# Nanobody designs against a Lysobacter KTSC domain-containing protein

Target, a KTSC domain-containing protein from an unclassified Lysobacter: MDLDYREVGTDKSWRLDVHYNGVAIGTIRKSADGLRHEYYHGVGNDFAYAYSKTDLDDLKSLLAVRLARTALITSGLMI

Starting binder, a 121-residue nanobody (VHH): EVQLVESGGGLVQPGRSLTLSCAASGFTFSRNDMTWYRQAPGKQRELVAFINSEGTRYADSVKGRFTISRDNAKNSIYLQMNSLRPEDTALYYCAANILTDPIRGDREQYWGQGTQVTVSS

Computed backbone of the complex, before any changes:
Amino acid sequence: MDLDYREVGTDKSWRLDVHYNGVAIGTIRKSADGLRHEYYHGVGNDFAYAYSKTDLDDLKSLLAVRLARTALITSGLMI
Amino acid sequence: EVQLVESGGGLVQPGRSLTLSCAASGFTFSRNDMTWYRQAPGKQRELVAFINSEGTRYADSVKGRFTISRDNAKNSIYLQMNSLRPEDTALYYCAANILTDPIRGDREQYWGQGTQVTVSS
Repeated sequence: MDLDYREVGTDKSWRLDVHYNGVAIGTIRKSADGLRHEYYHGVGNDFAYAYSKTDLDDLKSLLAVRLARTALITSGLMI
Repeated sequence: EVQLVESGGGLVQPGRSLTLSCAASGFTFSRNDMTWYRQAPGKQRELVAFINSEGTRYADSVKGRFTISRDNAKNSIYLQMNSLRPEDTALYYCAANILTDPIRGDREQYWGQGTQVTVSS
């Protein structure tokens, strides 16, 4: 399992582009109030987050656990 | 225990309609954002439709053809799928965004097992 987080932008435009084994799977952004980090699954999804955690490291750990449950990269990701 | 059970999938011809249902239990249904996702073989799971207290949102590929709705009395959401195309063939999943830490406001998504929709001549 190989998660890669590519930081883009600063402050209000900040996001992490999330790649799993080189394939873009989603993004992490700040919540509107700035208190939490939100994971948006899928390309082009900017409106329905699947996970929200105050602590970014907790969110990254959660993603690693959820992706480790499925070794189905060629068949899609289950999160 | 959180449970989400999808139903209503089947084999239909292109251009036809189908309604999916998702029955939810084990959480306070009216306070949670709900989503339909789909996954075709060999593809990533993709968002289809979203509903919260303020409204609905749709993926561009289904906009104008699919409608999500919510019935809080029945703890259910629905997906009305019109003008179905072969590319809509997928396993369709219901998902709920559930508060897991009320103090920090953390949320996690829970998924159903899916219902198969096949659009083929």

The site centred on the target strand from Ala50 to Lys53 and the preceding loop, Asp46 to Tyr49. The binder's CDR3 lay along the strand, with Arg107 and Gln109 pairing backbone to backbone with target Ser52 and Ala50. Binder Asp106 hydrogen-bonded to target Thr54, and binder Glu108 formed salt bridges with target Lys53 and Arg66. Framework residue Leu47 and CDR2 residues Phe50 and Arg57 covered the target loop around Phe47.

Residues are numbered sequentially along each chain, not by an antibody scheme. All structures and changes in binding were computed, and none was measured. Each design was made from, and compared with, the best one so far, called the parent.

## 1. D106L

For the D106L design, predicted affinity fell sharply relative to the parent. Asp106 in CDR3 had rested against target Ser52 and Lys53 and hydrogen-bonded to the backbone and side chain of Thr54. Leucine is similar in size, but its side chain cannot form such bonds, which may explain the decline. No reliable binding pose was obtained, and the swap was dropped.

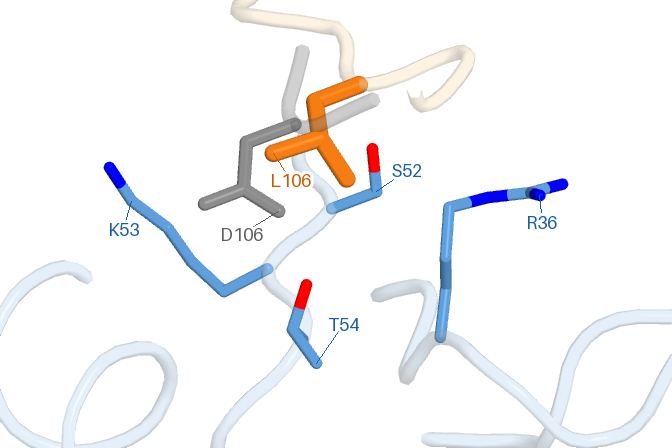
D106L is shown with the old side chain in gray, the new one in orange, and target Arg36, Ser52, Lys53 and Thr54 in blue. Only one of the repeated predictions is pictured each time, with dashes for its possible hydrogen bonds; a bond that most other predictions lack is treated as absent in the text.

## 2. D106I

D106I was predicted to be strongly detrimental to binding. Isoleucine, like leucine, offered no polar side-chain partner for target Thr54, and again the binder could not be placed with confidence. The shared result suggested that losing the carboxylate mattered more than how its replacement branched. Asp106 was retained.

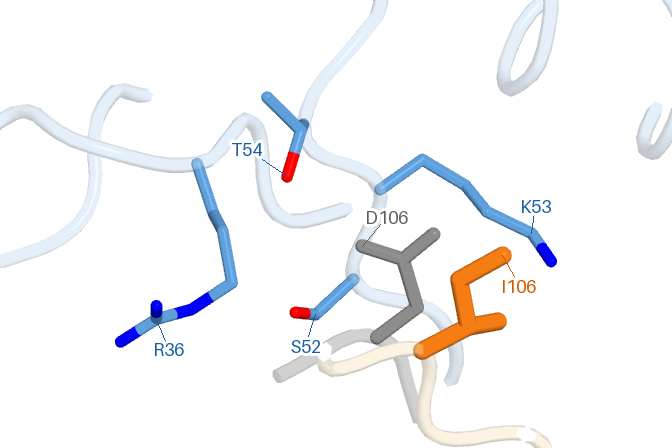
D106I is laid onto the parent's pose beside target Arg36, Ser52, Lys53 and Thr54.

## 3. R57V

The prediction classed R57V as affinity-reducing. Arg57 in CDR2 had formed a salt bridge with target Asp46 while lying against Phe47. Valine still touched the ring but lost the charge pairing, and its short, branched side chain probably offered too little in return. The parent was unchanged.

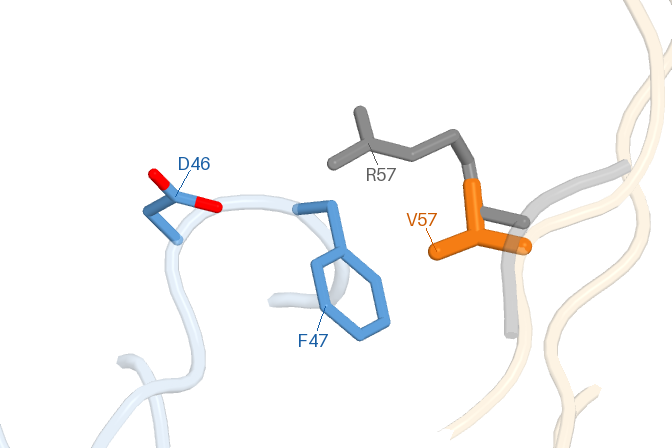
R57V is shown with target Asp46 and Phe47.

## 4. R104Y

The R104Y design was modelled as a weaker binder than its parent. Arg104 in CDR3 had used its backbone to hydrogen-bond with target Arg36 and Thr54. Tyrosine kept only the Thr54 bond, and binder Asp106 lost its bond to the Thr54 side chain. The bulky ring may have disturbed the local loop geometry, since even backbone contacts can depend on the side chain. The swap was not kept.

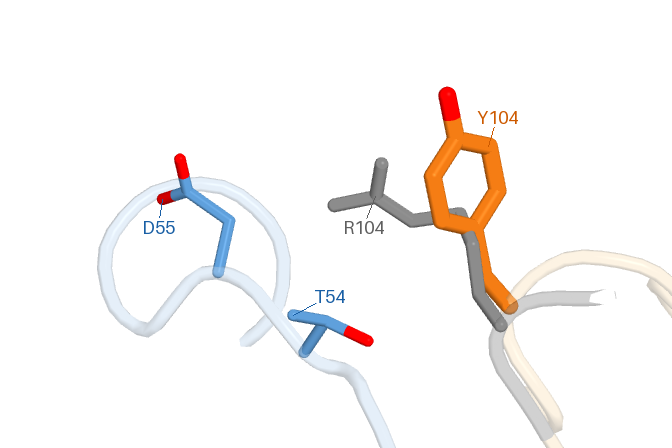
R104Y is shown with target Thr54 and Asp55.

## 5. T100D

With T100D, computed affinity fell below that of the parent. Thr100 in CDR3 had only grazed target Lys53, whereas aspartate formed a salt bridge with it. However, binder Glu108 no longer packed against that lysine. The new carboxylate may have competed for a partner that was already engaged, gaining too little to repay the cost of shedding water. The parent stood.

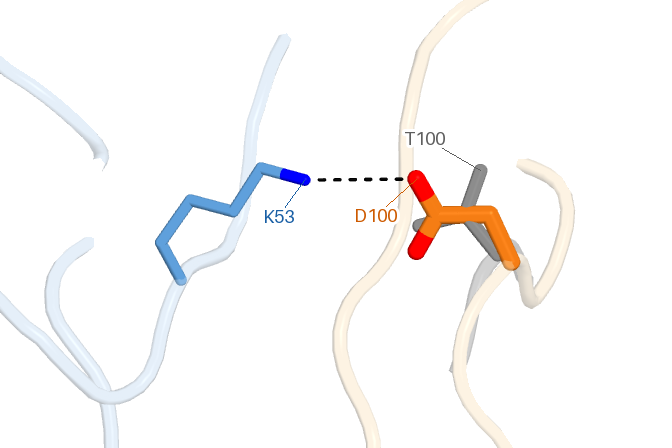
T100D is shown with target Lys53.

## 6. N97R+D106Y

N97R+D106Y was expected to be highly detrimental to binding. In the parent's CDR3, Asn97 had touched target Tyr49 and hydrogen-bonded to its backbone, while Asp106 had bonded to target Thr54. With larger residues at both positions, the design had no dependable pose and was discarded. The earlier Asp106 swaps made its removal a plausible cause, but the effect of N97R could not be separated.

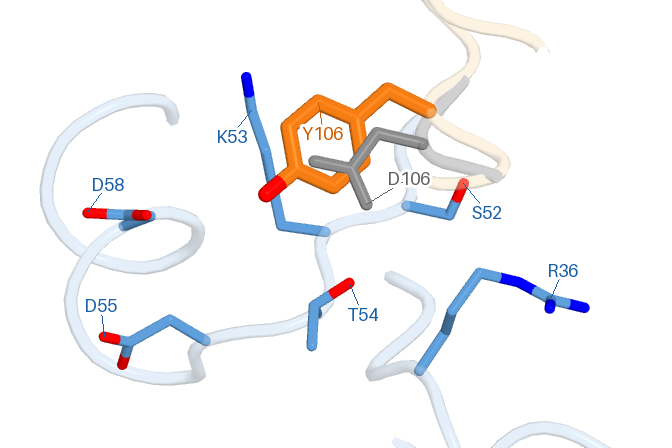
D106Y is shown with target Arg36, Ser52, Lys53, Thr54, Asp55 and Asp58.

## 7. N97I

N97I was classed as affinity-enhancing in the prediction. Isoleucine gave up the asparagine's hydrogen bond to the backbone of target Tyr49, but stayed against that residue and also reached Ala50. An aromatic ring and a methyl group make good neighbours for a branched hydrocarbon, so the broader nonpolar contact probably outweighed the lost bond. This design became the parent.

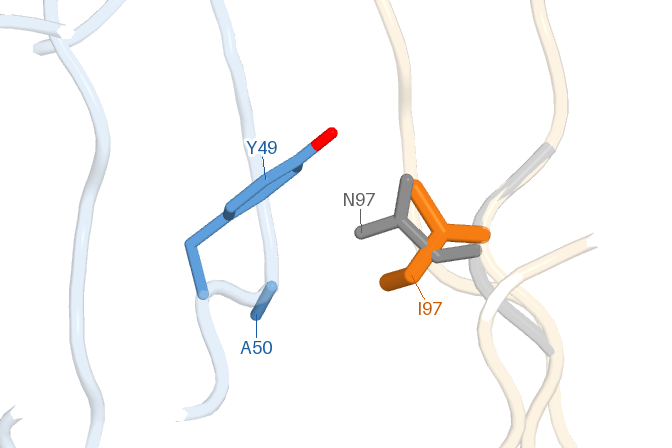
N97I is shown with target Tyr49 and Ala50.

## 8. R107Y

Built on the N97I parent, the R107Y design was predicted to be by far the weaker binder. Arg107 in CDR3 had lain against target Tyr49 while pairing with the backbone of Ser52. Tyrosine preserved the pairing but leaned on Ser52 instead of Tyr49. Arginine's long chain and flat, charged tip suit an aromatic partner, and the stiffer tyrosine apparently could not reproduce that fit. Arg107 was retained.

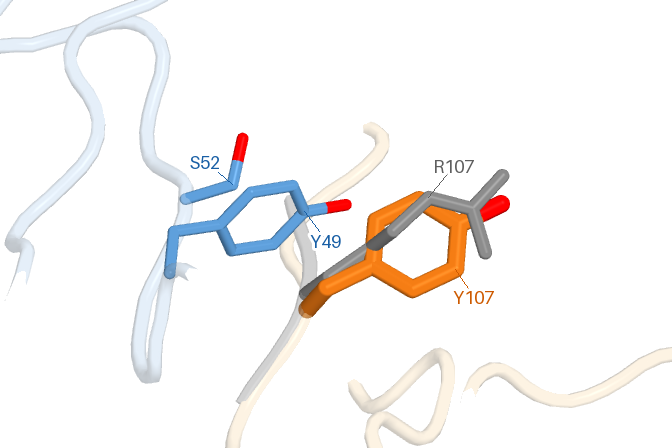
R107Y is shown with target Tyr49 and Ser52.

## 9. Q109S

For the Q109S design, predicted affinity rose relative to the parent. Gln109 in CDR3 had touched target Ala50 and paired with its backbone. Serine kept these contacts and added a hydrogen bond to the same backbone, which its short side chain seemed well placed to reach. That gain may have outweighed the packing lost between binder Ile97 and target Ala50, and between binder Trp111 and target Met78. Q109S was carried forward with N97I.

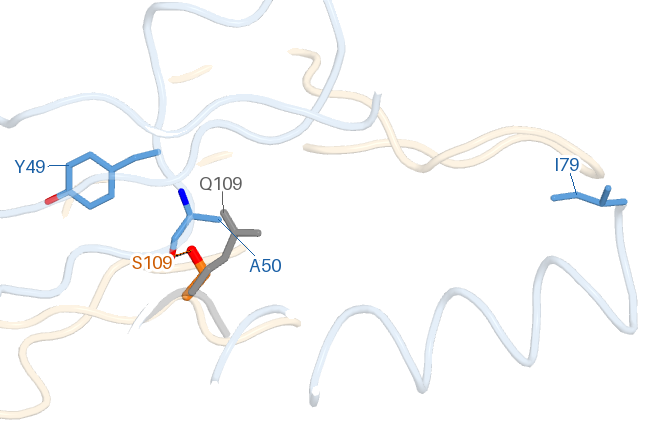
Q109S is shown with target Tyr49, Ala50 and Ile79.

## 10. T100I+S109I

T100I+S109I was predicted to be beneficial for binding. Ile109 lost the serine's extra hydrogen bond but kept the backbone pairing with target Ala50 and extended its packing to Tyr51. Ile100, like the threonine before it, only brushed target Lys53. Elsewhere, binder Ile97 regained contact with target Ala50, and binder Arg104 stopped packing against target Thr54.

The contacts pointed to better nonpolar coverage of the strand, but neither swap was tested alone, so the gain belonged to the pair. Both entered the new parent, which now had isoleucine at positions 97, 100 and 109.

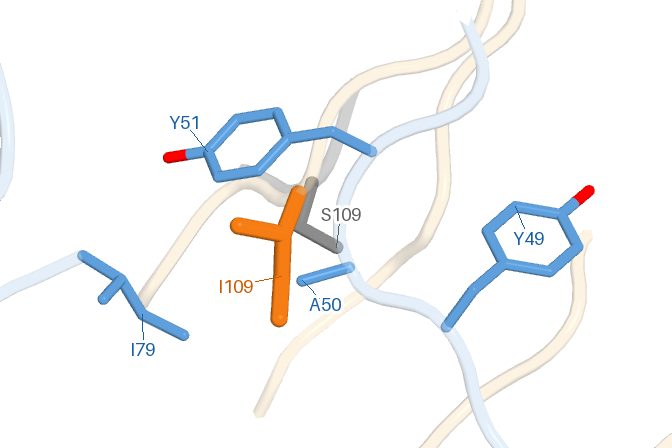
S109I is shown with target Tyr49, Ala50, Tyr51 and Ile79.

## 11. I97G

The computed effect of I97G was affinity-reducing. Without a side chain, position 97 lost its hold on target Tyr49 and Ala50, and binder Arg107 also came away from Tyr49. Ile97 therefore appeared to support a neighbouring contact as well as make its own, although glycine's flexibility could have contributed. Ile97 stayed.

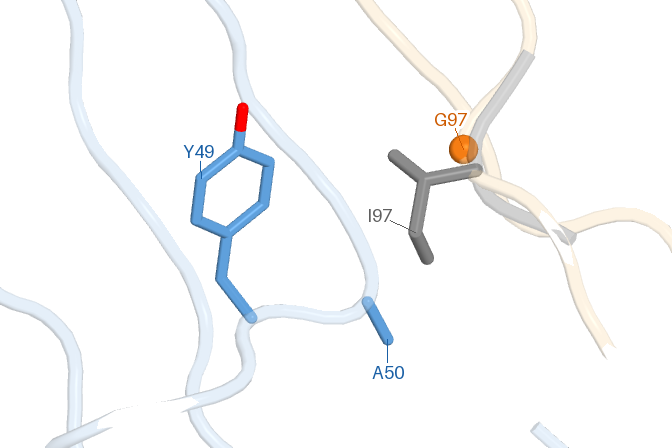
I97G is shown with target Tyr49 and Ala50.

## 12. F29V

The F29V design was modelled as neither clearly stronger nor clearly weaker than its parent. Position 29 lay in CDR1 and made no persistent contact with the target as either phenylalanine or valine, consistent with that result. Binder Arg45 picked up contact with target Met78 without evident benefit. The swap was not adopted.

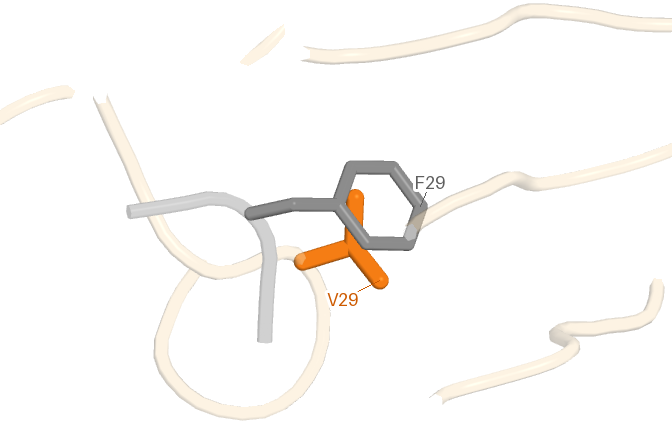
F29V is shown with no target residue near enough to be drawn.

## 13. R57M

With R57M, predicted affinity stayed about level. Methionine lost the salt bridge to target Asp46 and kept contact with Phe47, just as valine had, yet without valine's penalty. The salt bridge was thus apparently dispensable here. A long, flexible side chain may have mimicked arginine's fit against the ring, although the parent had changed since R57V and binder Arg104 also regained packing against target Thr54. Arg57 was retained.

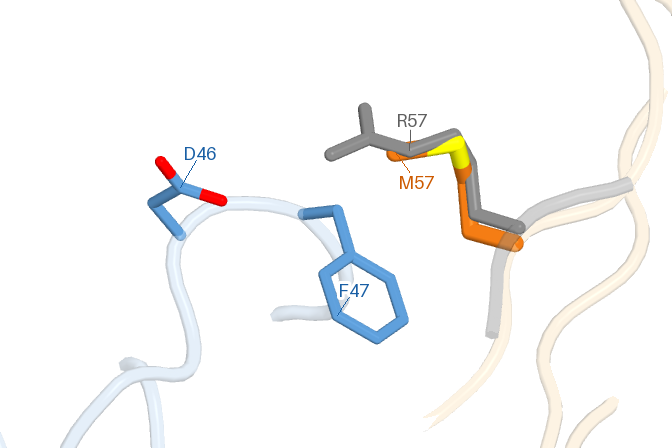
R57M is shown with target Asp46 and Phe47.

## 14. R57H+R107I

R57H+R107I was computed to be severely detrimental to binding. It replaced the arginine that engaged target Asp46 and Phe47 and the one that lay against target Tyr49. No trustworthy pose emerged, so the new contacts were unknown. Each position had already proved sensitive to a swap, and either could have contributed. The pair was rejected.

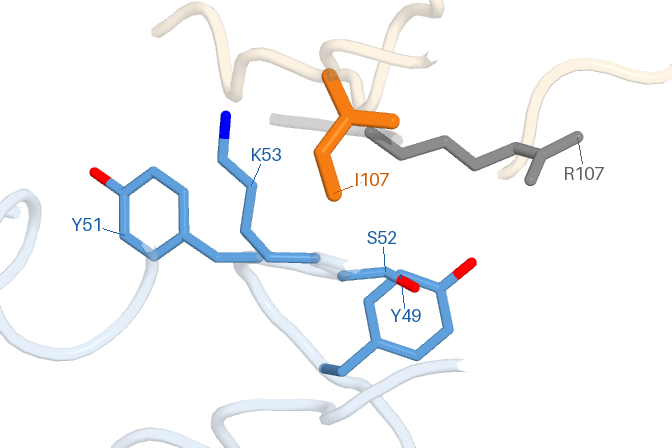
R107I is laid onto the parent's pose beside target Tyr49, Tyr51, Ser52 and Lys53.

## 15. G105V

G105V was classed by the prediction as affinity-reducing. Gly105 in CDR3 had made only glancing contact with target Arg36, and valine merely skimmed Arg36 and Ser52. Its neighbours in the binder lost hydrogen bonds, Arg104 to target Arg36 and Asp106 to the side chain of target Thr54. Glycine's small size or backbone freedom probably let the loop present those groups. Gly105 was kept.

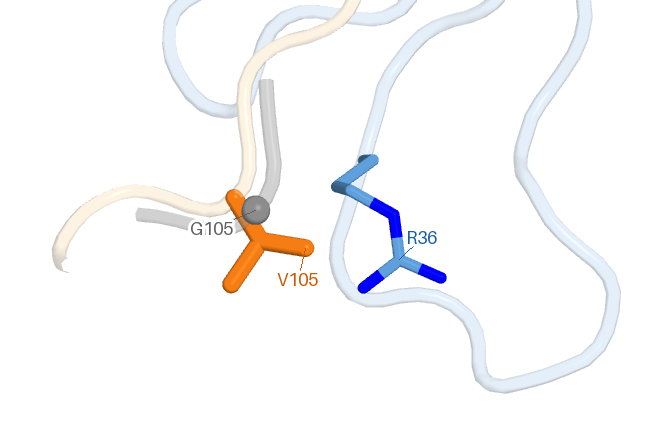
G105V is shown with target Arg36.

## 16. R104E+I109F

The R104E+I109F design was predicted to be a much weaker binder than its parent. In that parent, Arg104 formed a salt bridge with target Asp58. Glutamate reversed the charge and lost this bridge and the bond to target Thr54, keeping the one to Arg36. Phe109 touched target His41 and Ala50 but lost the backbone pairing with Ala50 and the contact with Tyr51.

The binder also shifted on the target. Its Tyr37 engaged target His41 and its Asp106 formed a salt bridge with target Lys53, but binder Arg45, Leu47 and Asp106 lost their respective links to target His41, Ala48 and the Thr54 backbone. Charge repulsion and an oversized ring were both plausible causes, and neither swap was kept.

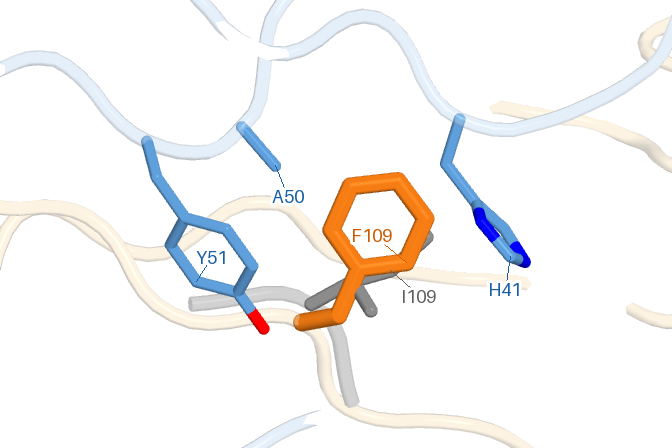
I109F is shown with target His41, Ala50 and Tyr51, with the parent laid onto the new pose.

## 17. R107I+E108S

For the R107I+E108S design, predicted affinity fell steeply. In CDR3, Arg107 had covered target Tyr49, while Glu108 had rested against target Tyr51 and Lys53 and formed salt bridges with Lys53 and Arg66. A short, neutral serine could not replace that charge pairing. The pose was too uncertain to interpret, however, and the decline could not be assigned to either swap. The parent was retained.

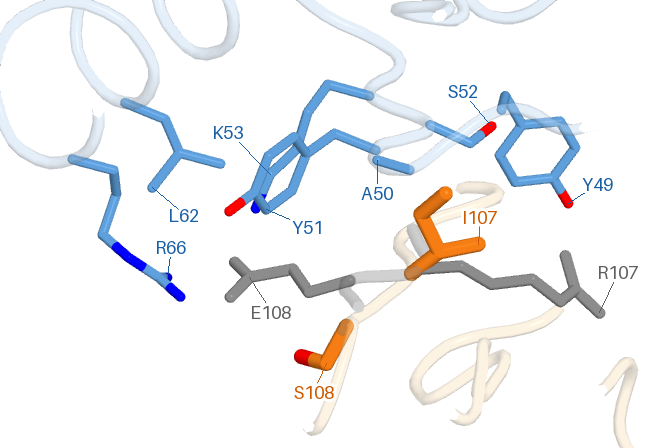
R107I+E108S is laid onto the parent's pose beside target Tyr49 to Lys53, Leu62 and Arg66.

## The final design

The best overall was design 10, which differed from the start by N97I+T100I+Q109I. It was predicted to bind far better than the starting nanobody, and its interface was modelled with confidence.

Final sequence: EVQLVESGGGLVQPGRSLTLSCAASGFTFSRNDMTWYRQAPGKQRELVAFINSEGTRYADSVKGRFTISRDNAKNSIYLQMNSLRPEDTALYYCAAIILIDPIRGDREIYWGQGTQVTVSS

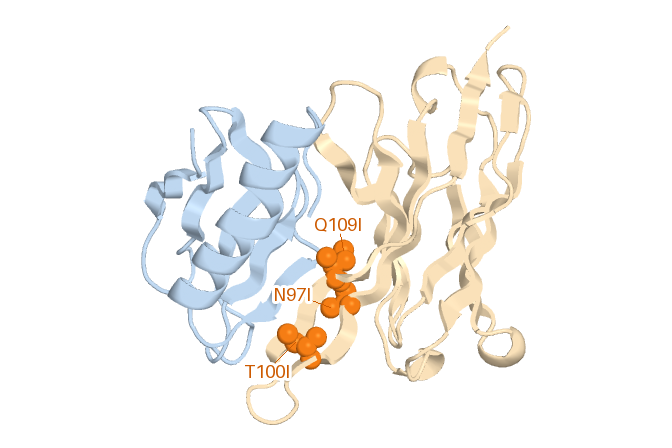
The final complex is shown with the target in pale blue, the binder in pale orange and the side chains changed by N97I+T100I+Q109I as orange spheres.

## What the target wants from a binder

The predictions favored a CDR3 paired backbone to backbone with target Ala50 and Ser52, with medium-sized nonpolar side chains covering target Tyr49 to Tyr51. Isoleucine suited binder position 97 better than asparagine or glycine. At 109, serine improved on glutamine, and isoleucine did better still when introduced together with Ile100.

Around that patch, the favored designs kept their polar residues: binder Asp106 bonded to target Thr54, Arg107 against target Tyr49, and Glu108 paired with target Lys53 and Arg66, although Glu108 was never swapped alone. Binder Arg104 and Gly105 appeared to hold this stretch in place. Binder Leu47 and Phe50, never varied, covered target Phe47 and Ala48. Nearby, position 57 seemed to need a long, flexible side chain more than a charge.

The predictions argued against hydrophobic replacements for Asp106, tyrosine at 104 or 107, valine at 57 or 105, and aspartate at 100 despite its new salt bridge. They favored closer coverage of the target strand that left the surrounding polar network intact.